How can a small protein grip a site that combines an acidic strand edge, a loop bearing arginine and histidine, and a patch of aromatic and aliphatic side chains? That is the chemical problem posed by this nitrile hydratase beta subunit domain-containing protein from Pseudomonadota.

Target: MTAFAPGDNVLVRDDWPETGGAVHIRTPHYVRGMQGEIRAYLGRFPNPEDLAFARPAPELELYHVAFPLQAIWPEGRGDDEILIEIYETWLARP

Starting minibinder, 63 residues: QTIIIDYNAISDEKFRLFDEAVKSGRSYMSEPFEENGREYVSLFAEDENGEEVEIIAAIVRHR

Modelled complex:
């Protein structure tokens, strides 16, 4: 059983651990706090935030999350989308 | 259209650069191109020196 399913609306956590010191975060700044839609479950992979520091890295669920292309380019068209890989620990229900 | 980014294929240095470039408006897409029968766009970022850096070729999917 996965935490999320395709079609679910999710929020990317509005969290900024980078301000607290040396960390390794693979969640893009420009989607934090934004709502997206789950499009696919991609599998379970060791948490890169831990791997970067050679710590034990629990496996986390990875998803393709769709956002309006305006997340990158505000001039983008409203029906264009971008799919971004985001780990479950960065996702919450709205 | 849908742009699909394989973020796991992006190095840490390029990930950081692209993230900063998006925030500062110094990122952009190439014209579409085809390779091995599949359509792509390259994503670019300008670094602090104004040099163009290719981040990744992202897959283009049409509706």
């Amino acid at each position: 059983m996965t935490a999320f399913a395709p079609g679910d609306n999710v929020l990317v956590r509005d969290d900024w651990p980078e301000t607290g010191g040396a960390v390794h975060i693979r969640t893009p700044h420009y989607v934090r706090g934004m709502q997206g839609e789950i499009r696919a479950y991609l599998g379970r992979f060791p948490n890169p935030e831990d791997l970067a520091f050679a710590r034990p890295a629990p496996e986390l669920e990875l998803y393709h999350v769709a956002f309006p292309l305006q997340a990158i380019w505000p001039e983008g068209r409203g029906d264009d989308e971008i799919l971004i890989e985001i780990y479950e620990t960065w996702l919450a229900r709205p | 259209q849908t742009i699909i980014i394989d973020y796991n294929a992006i190095s840490d240095e390029k990930f950081r650069l692209f993230d900063e470039a998006v925030k500062s408006g110094r990122s952009y897409m190439s014209e579409p191109f085809e390779e091995n029968g599949r359509e792509y766009v390259s994503l670019f970022a300008e670094d602090e020196n104004g040099e163009e850096v290719e981040i990744i070729a992202a897959i283009v999917r049409h509706r």

Every complex described here is a computed model, and every binding outcome is a prediction drawn from such models, not a measurement.

The binder's first strand pairs with target Glu81 and Leu83, its helix lies along target His24 to Tyr30, and its second strand meets target Trp73. Each variant is made from, and compared with, the best design so far, called the reference.

Problem: What does E52L, in the binder's fifth strand, do?

Solution: It is predicted to strengthen binding and is carried forward. Neither glutamate nor leucine keeps in contact with the target here. Elsewhere, binder Thr2 gains a hydrogen bond to target Glu81 and binder Phe18 settles against target Trp73, so any benefit is presumably indirect.

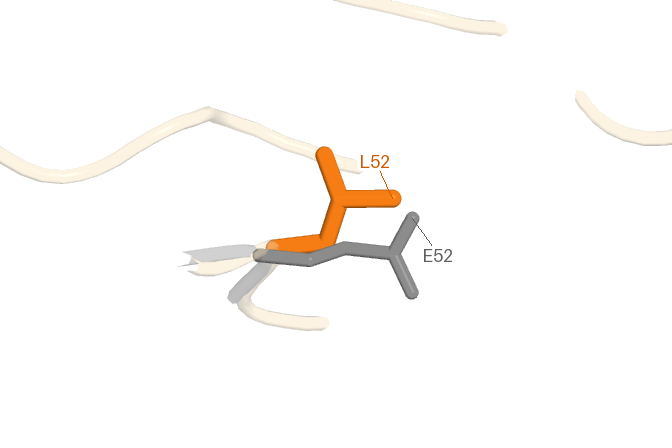
E52L, with the old side chain gray and the new one orange; target residues, blue in close-ups, are too distant to appear here. The close-ups each come from a single predicted structure, whose polar contacts are dashed; some don't hold up in repeat predictions, and the text doesn't count them.

Problem: How does the loop edit S11N fare?

Solution: The modelled interaction gets weaker, so Ser11 stays. Serine and asparagine both only graze target Arg26. Binder Phe18 trades target Trp73 for Tyr30, but the contacts offer no clear cause.

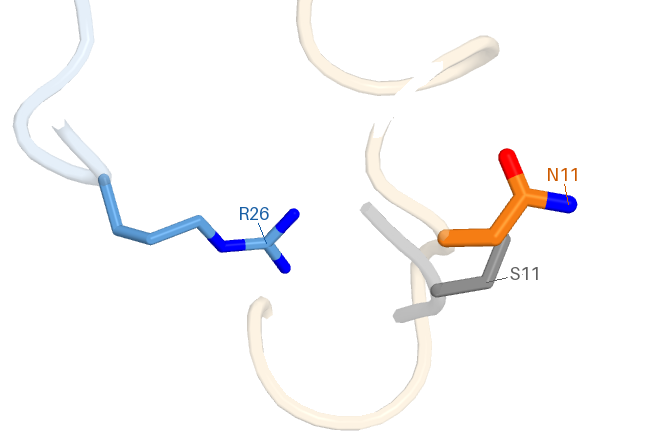
S11N beside target Arg26.

Problem: What follows when N8L makes a polar loop position hydrophobic?

Solution: The edit is predicted to be tolerated, without gain, and the reference keeps Asn8. Leucine gives up the side-chain hydrogen bond to target Glu85, retains the backbone one, and adds packing against target Leu62. The loss and gain may cancel.

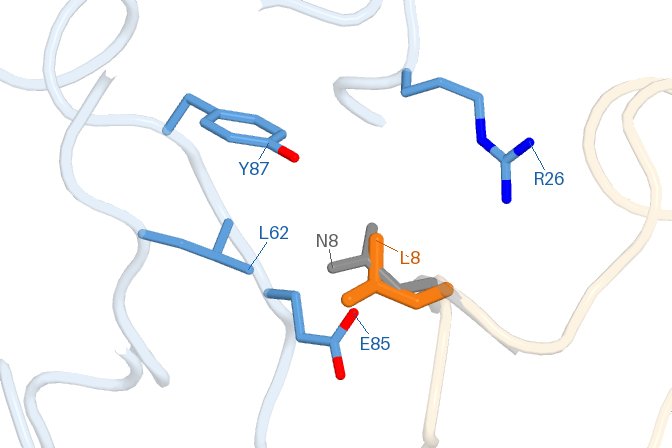
N8L among target Arg26, Leu62, Glu85 and Tyr87.

Problem: M29W enlarges a side chain on the second strand. With what result?

Solution: It is predicted to diminish binding and is dropped. Methionine only brushes target Leu69, whereas tryptophan rests against both Leu69 and Trp73. However, target Trp73 loses its hydrogen bond to the backbone of binder Ser27 and its packing with binder Leu43, suggesting that the bulky ring disturbs its neighbours.

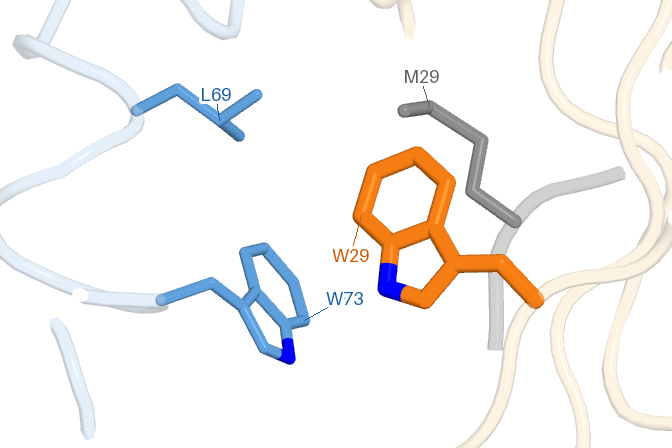
M29W with target Leu69 and Trp73.

Problem: What comes of I10L, in the loop before the helix?

Solution: This variant is predicted to weaken binding, and Ile10 remains. Either isomer hydrogen-bonds to target Arg26 through its backbone, but binder Asp19 loses contact with target Tyr30. Different branching may alter how the loop positions the helix.

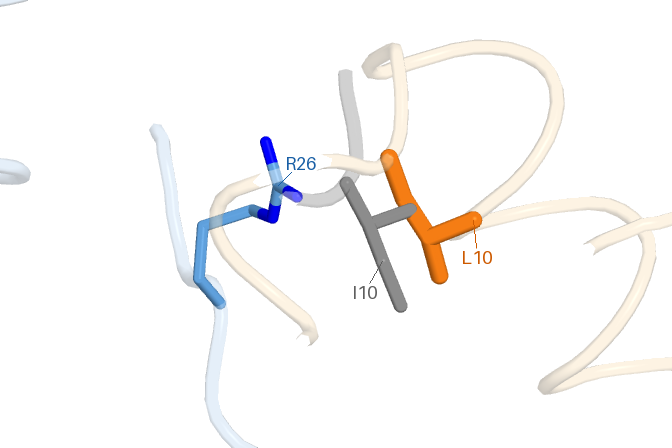
I10L next to target Arg26.

Problem: How does Q1R+F15Y, at the N-terminus and in the helix, compare?

Solution: The pair is predicted to be damaging and is set aside. Binder Arg1 forms a salt bridge with target Asp80 but approaches the like charge of target Arg77. Binder Tyr15 hydrogen-bonds to the backbone of target Arg26 and Thr27, while losing phenylalanine's packing against Thr27. The new polar bonds may not repay these costs, though neither edit can be blamed individually.

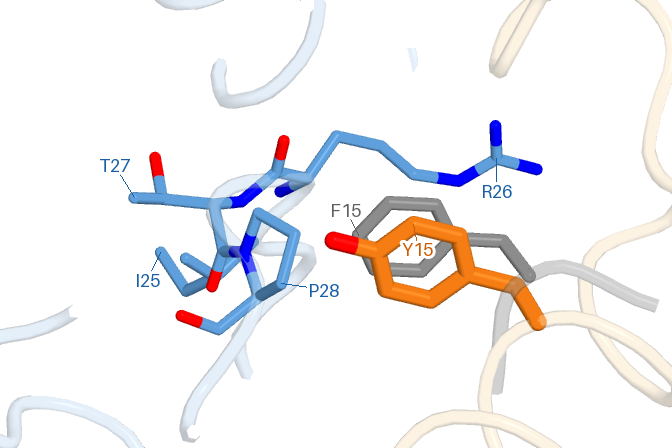
F15Y against target Ile25, Arg26, Thr27 and Pro28.

Problem: I3Y puts an aromatic ring on the first strand. What happens?

Solution: It is predicted to boost binding greatly, and joins E52L in the reference. Tyrosine keeps isoleucine's backbone pairing with target Glu81 and Leu83 and its contact with target Leu69, and also reaches target Asp80. Binder Ile5, Tyr7 and Phe15 gain packing against target Ile84, Tyr30 and Ile25 respectively, although a few contacts with target Trp73 and Tyr30 lapse. The larger ring plausibly seats the strand more snugly.

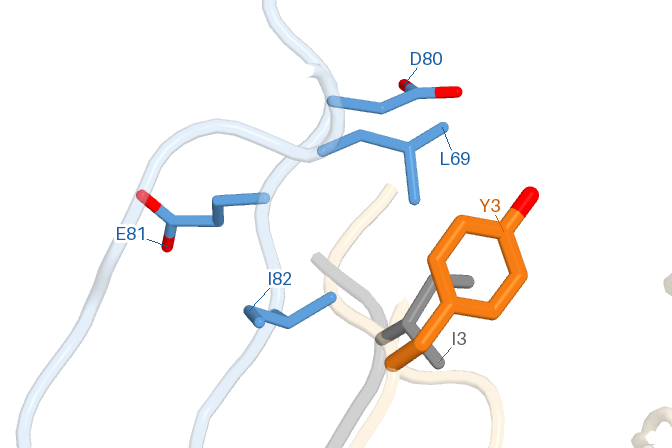
I3Y with target Leu69, Asp80, Glu81 and Ile82.

Problem: What does I10L do now that the binder carries Tyr3?

Solution: The modelled interaction gets much weaker, and the reference stands. The backbone bond to target Arg26 survives, but binder Ile5 and Tyr7 lose their new packing, and binder Asp12 loses its hydrogen bond to target His24. The effect seems to spread to both sides of the loop.

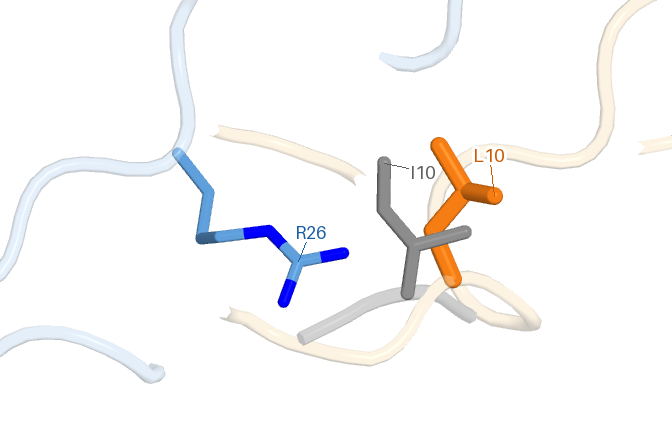
I10L and the nearby target Arg26.

Problem: What is the effect of Y3V+M29A, which shortens two strand side chains?

Solution: It is predicted to weaken binding sharply and is not kept. Binder Val3 preserves the strand pairing but no longer reaches target Asp80, while binder Ala29 still touches target Trp73. Binder Ile5 comes away from target Ile82 and Ile84. Looser packing is a likely cause, with each edit's share unknown.

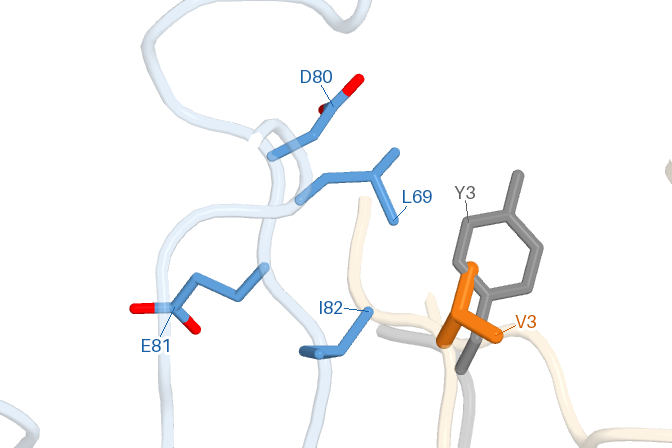
Y3V facing target Leu69, Asp80, Glu81 and Ile82.

Problem: M29R brings a positive charge to the second strand. How does it fare?

Solution: It is predicted to be highly damaging, so Met29 stays. Arginine lies against target Trp73 as methionine does, but binder Tyr7, Asp12 and Phe15 lose interactions with target Tyr30, His24 and Ile25 respectively. A charged group may suit this largely nonpolar patch poorly.

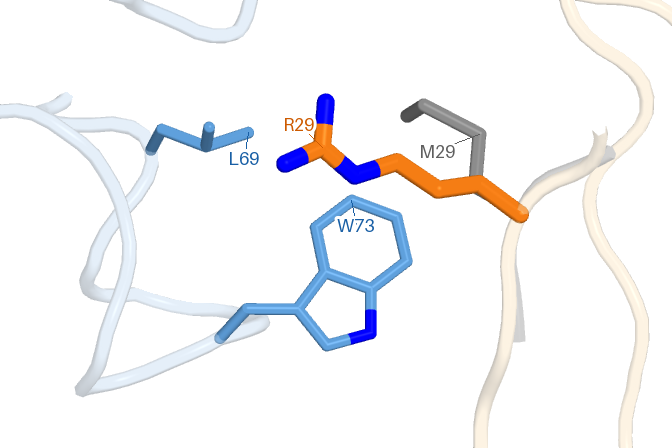
M29R near target Leu69 and Trp73.

Problem: What if Q1G removes the binder's first side chain?

Solution: Predicted binding falls steeply, and Gln1 is retained. Glycine makes the same backbone bonds to target Asp80 and Glu81, yet hydrogen bonds vanish between binder Thr2 and target Glu81 and between binder Ile5 and target Leu83. Glycine's flexibility may let the paired strand loosen.

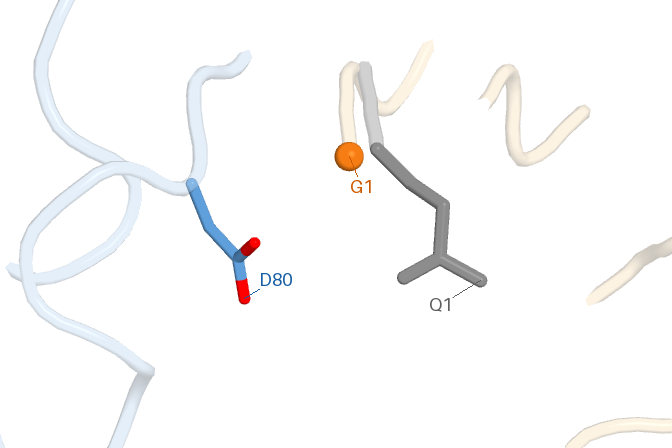
Q1G alongside target Asp80.

Problem: How does N8D+F15I, in the loop and helix, turn out?

Solution: The variant is predicted to diminish binding greatly and is discarded. Binder Asp8 gains a salt bridge to target Arg26, but replaces a hydrogen bond to target Glu85 with a close like charge. Binder Ile15 touches only Arg26, where phenylalanine spans target Ile25 to Pro28. Repulsion, reduced coverage or both could be responsible.

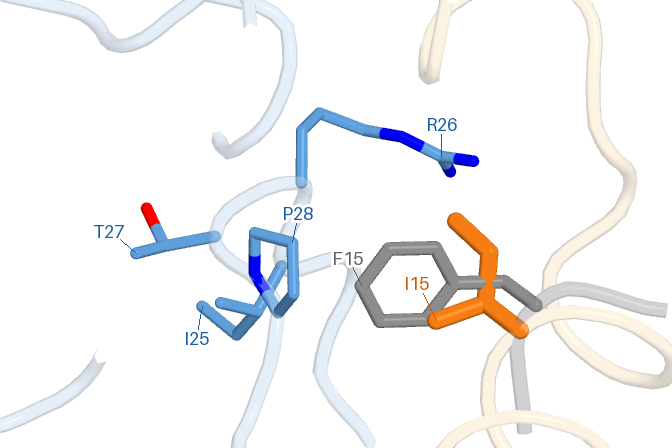
F15I beside target Ile25, Arg26, Thr27 and Pro28.

Problem: What about Y3V+M29L, with branched aliphatic residues at both strand positions?

Solution: The modelled interaction becomes far weaker, leaving the reference unchanged. Binder Leu29 maintains contact with target Trp73, but binder Val3 reaches neither target Leu69 nor Asp80. Both Val3 variants point toward the value of the tyrosine ring, though each also changes position 29.

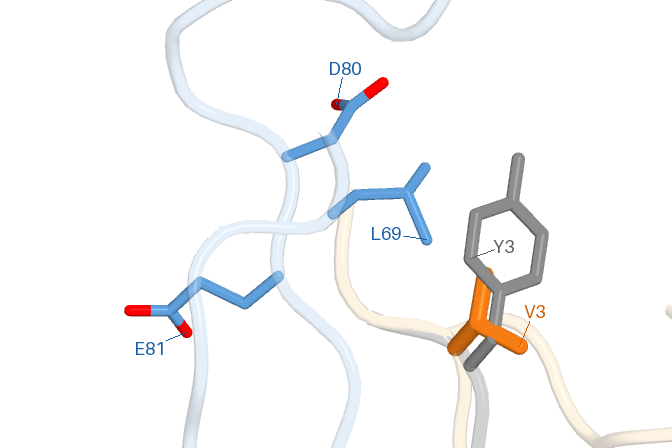
Y3V with target Leu69, Asp80 and Glu81.

Problem: What results from I10L+F15M, which combines loop and helix edits?

Solution: The combination is predicted to be advantageous, and both edits enter the reference. Binder Leu10 keeps the backbone bond to target Arg26. Binder Met15 covers target Arg26 and Pro28 but, unlike phenylalanine, misses Ile25 and Thr27. Binder Phe18 gains target Tyr30, while binder Asn8 loses its hydrogen bond to target Glu85.

Since I10L alone does much worse on the same reference, Met15 helps in the presence of Leu10, though its effect alone is untested. The contacts do not explain this well; perhaps flexible methionine accommodates the altered loop.

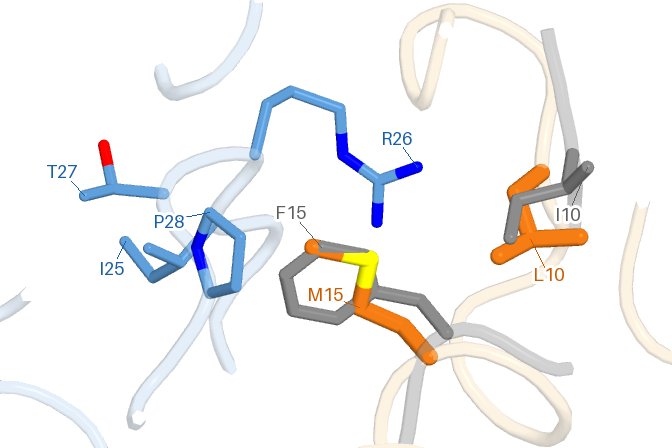
I10L+F15M around target Ile25, Arg26, Thr27 and Pro28.

Problem: D12E+D19L replaces two helix aspartates. What is the outcome?

Solution: It is predicted to be severely damaging and is not adopted. The variant cannot be placed reliably on the target, so its contacts are unknown. In the reference, binder Asp12 bonds to target His24 and Arg26, and binder Asp19 to the backbone of target His29. Glutamate may be too long for the first role, and leucine's side chain cannot hydrogen-bond, so either edit could matter.

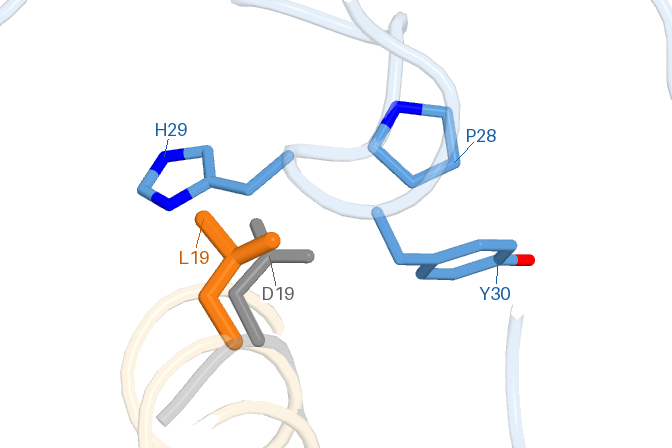
D19L, with the variant laid onto the earlier design's pose, near target Pro28, His29 and Tyr30.

Problem: How does Y3H+D12H, placing histidines in strand and helix, perform?

Solution: It is predicted to weaken binding substantially, and the reference holds. The binder shifts on the target. Its His3 hydrogen-bonds to target Asp80 but loses target Leu69 and the pairing with Leu83. Its His12 finds no lasting partner, forfeiting aspartate's links to target His24 and Arg26. Both anchors appear disturbed, and the edits' effects cannot be separated.

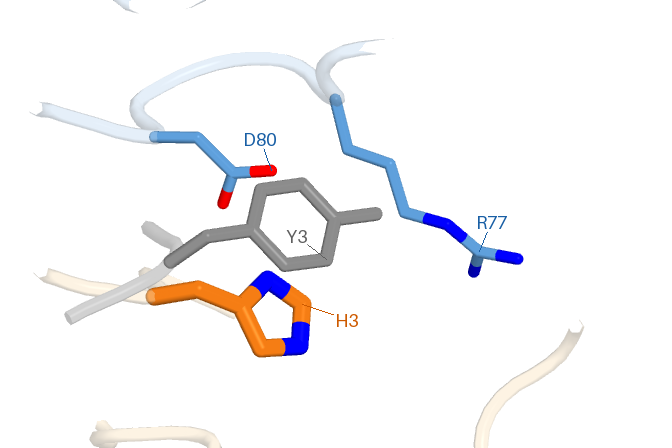
Y3H, with the old binder laid onto the new pose, near target Arg77 and Asp80.

The best design overall is Y3-containing I3Y+I10L+F15M+E52L. It is predicted to bind far more strongly than the starting design, and its interface is modelled with confidence.

Final sequence: QTYIIDYNALSDEKMRLFDEAVKSGRSYMSEPFEENGREYVSLFAEDENGELVEIIAAIVRHR

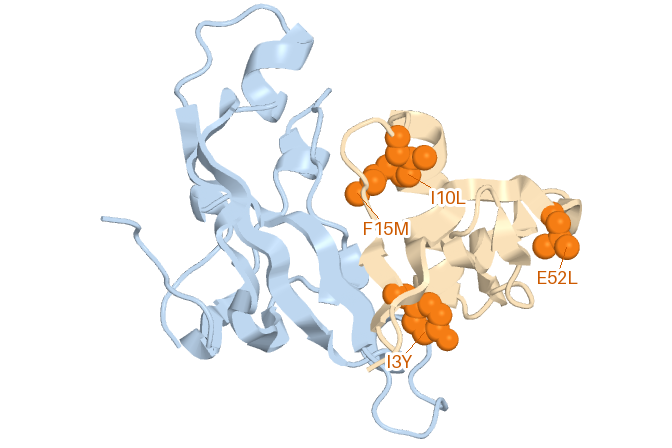
The whole final complex, with the target pale blue, the binder pale orange and the side chains that differ from the start as orange spheres.

For this target, the predictions favor a binder strand paired with target Glu81 and Leu83, with an aromatic Tyr3 reaching target Leu69 and Asp80 and a hydrophobic Ile5 against target Ile82 and Ile84. They favor short carboxylates at binder positions 12 and 19, facing target His24, Arg26 and His29, and a flexible nonpolar Met15 together with Leu10. Binder Tyr7, Phe18 and Val22, none of them varied, surround target Tyr30, while binder Ser27 and Met29 give target Trp73 hydrogen bonds and a slender nonpolar partner. Binder Leu52 is favored away from the interface.

The predictions argue against glycine at binder position 1, asparagine at 11, tryptophan or arginine at 29, and Leu10 alongside Phe15. Less directly, paired edits warn against shrinking Tyr3 or replacing Asp12 and Asp19. An added salt bridge or hydrogen bond is no assurance of better predicted binding when the packing around it is lost.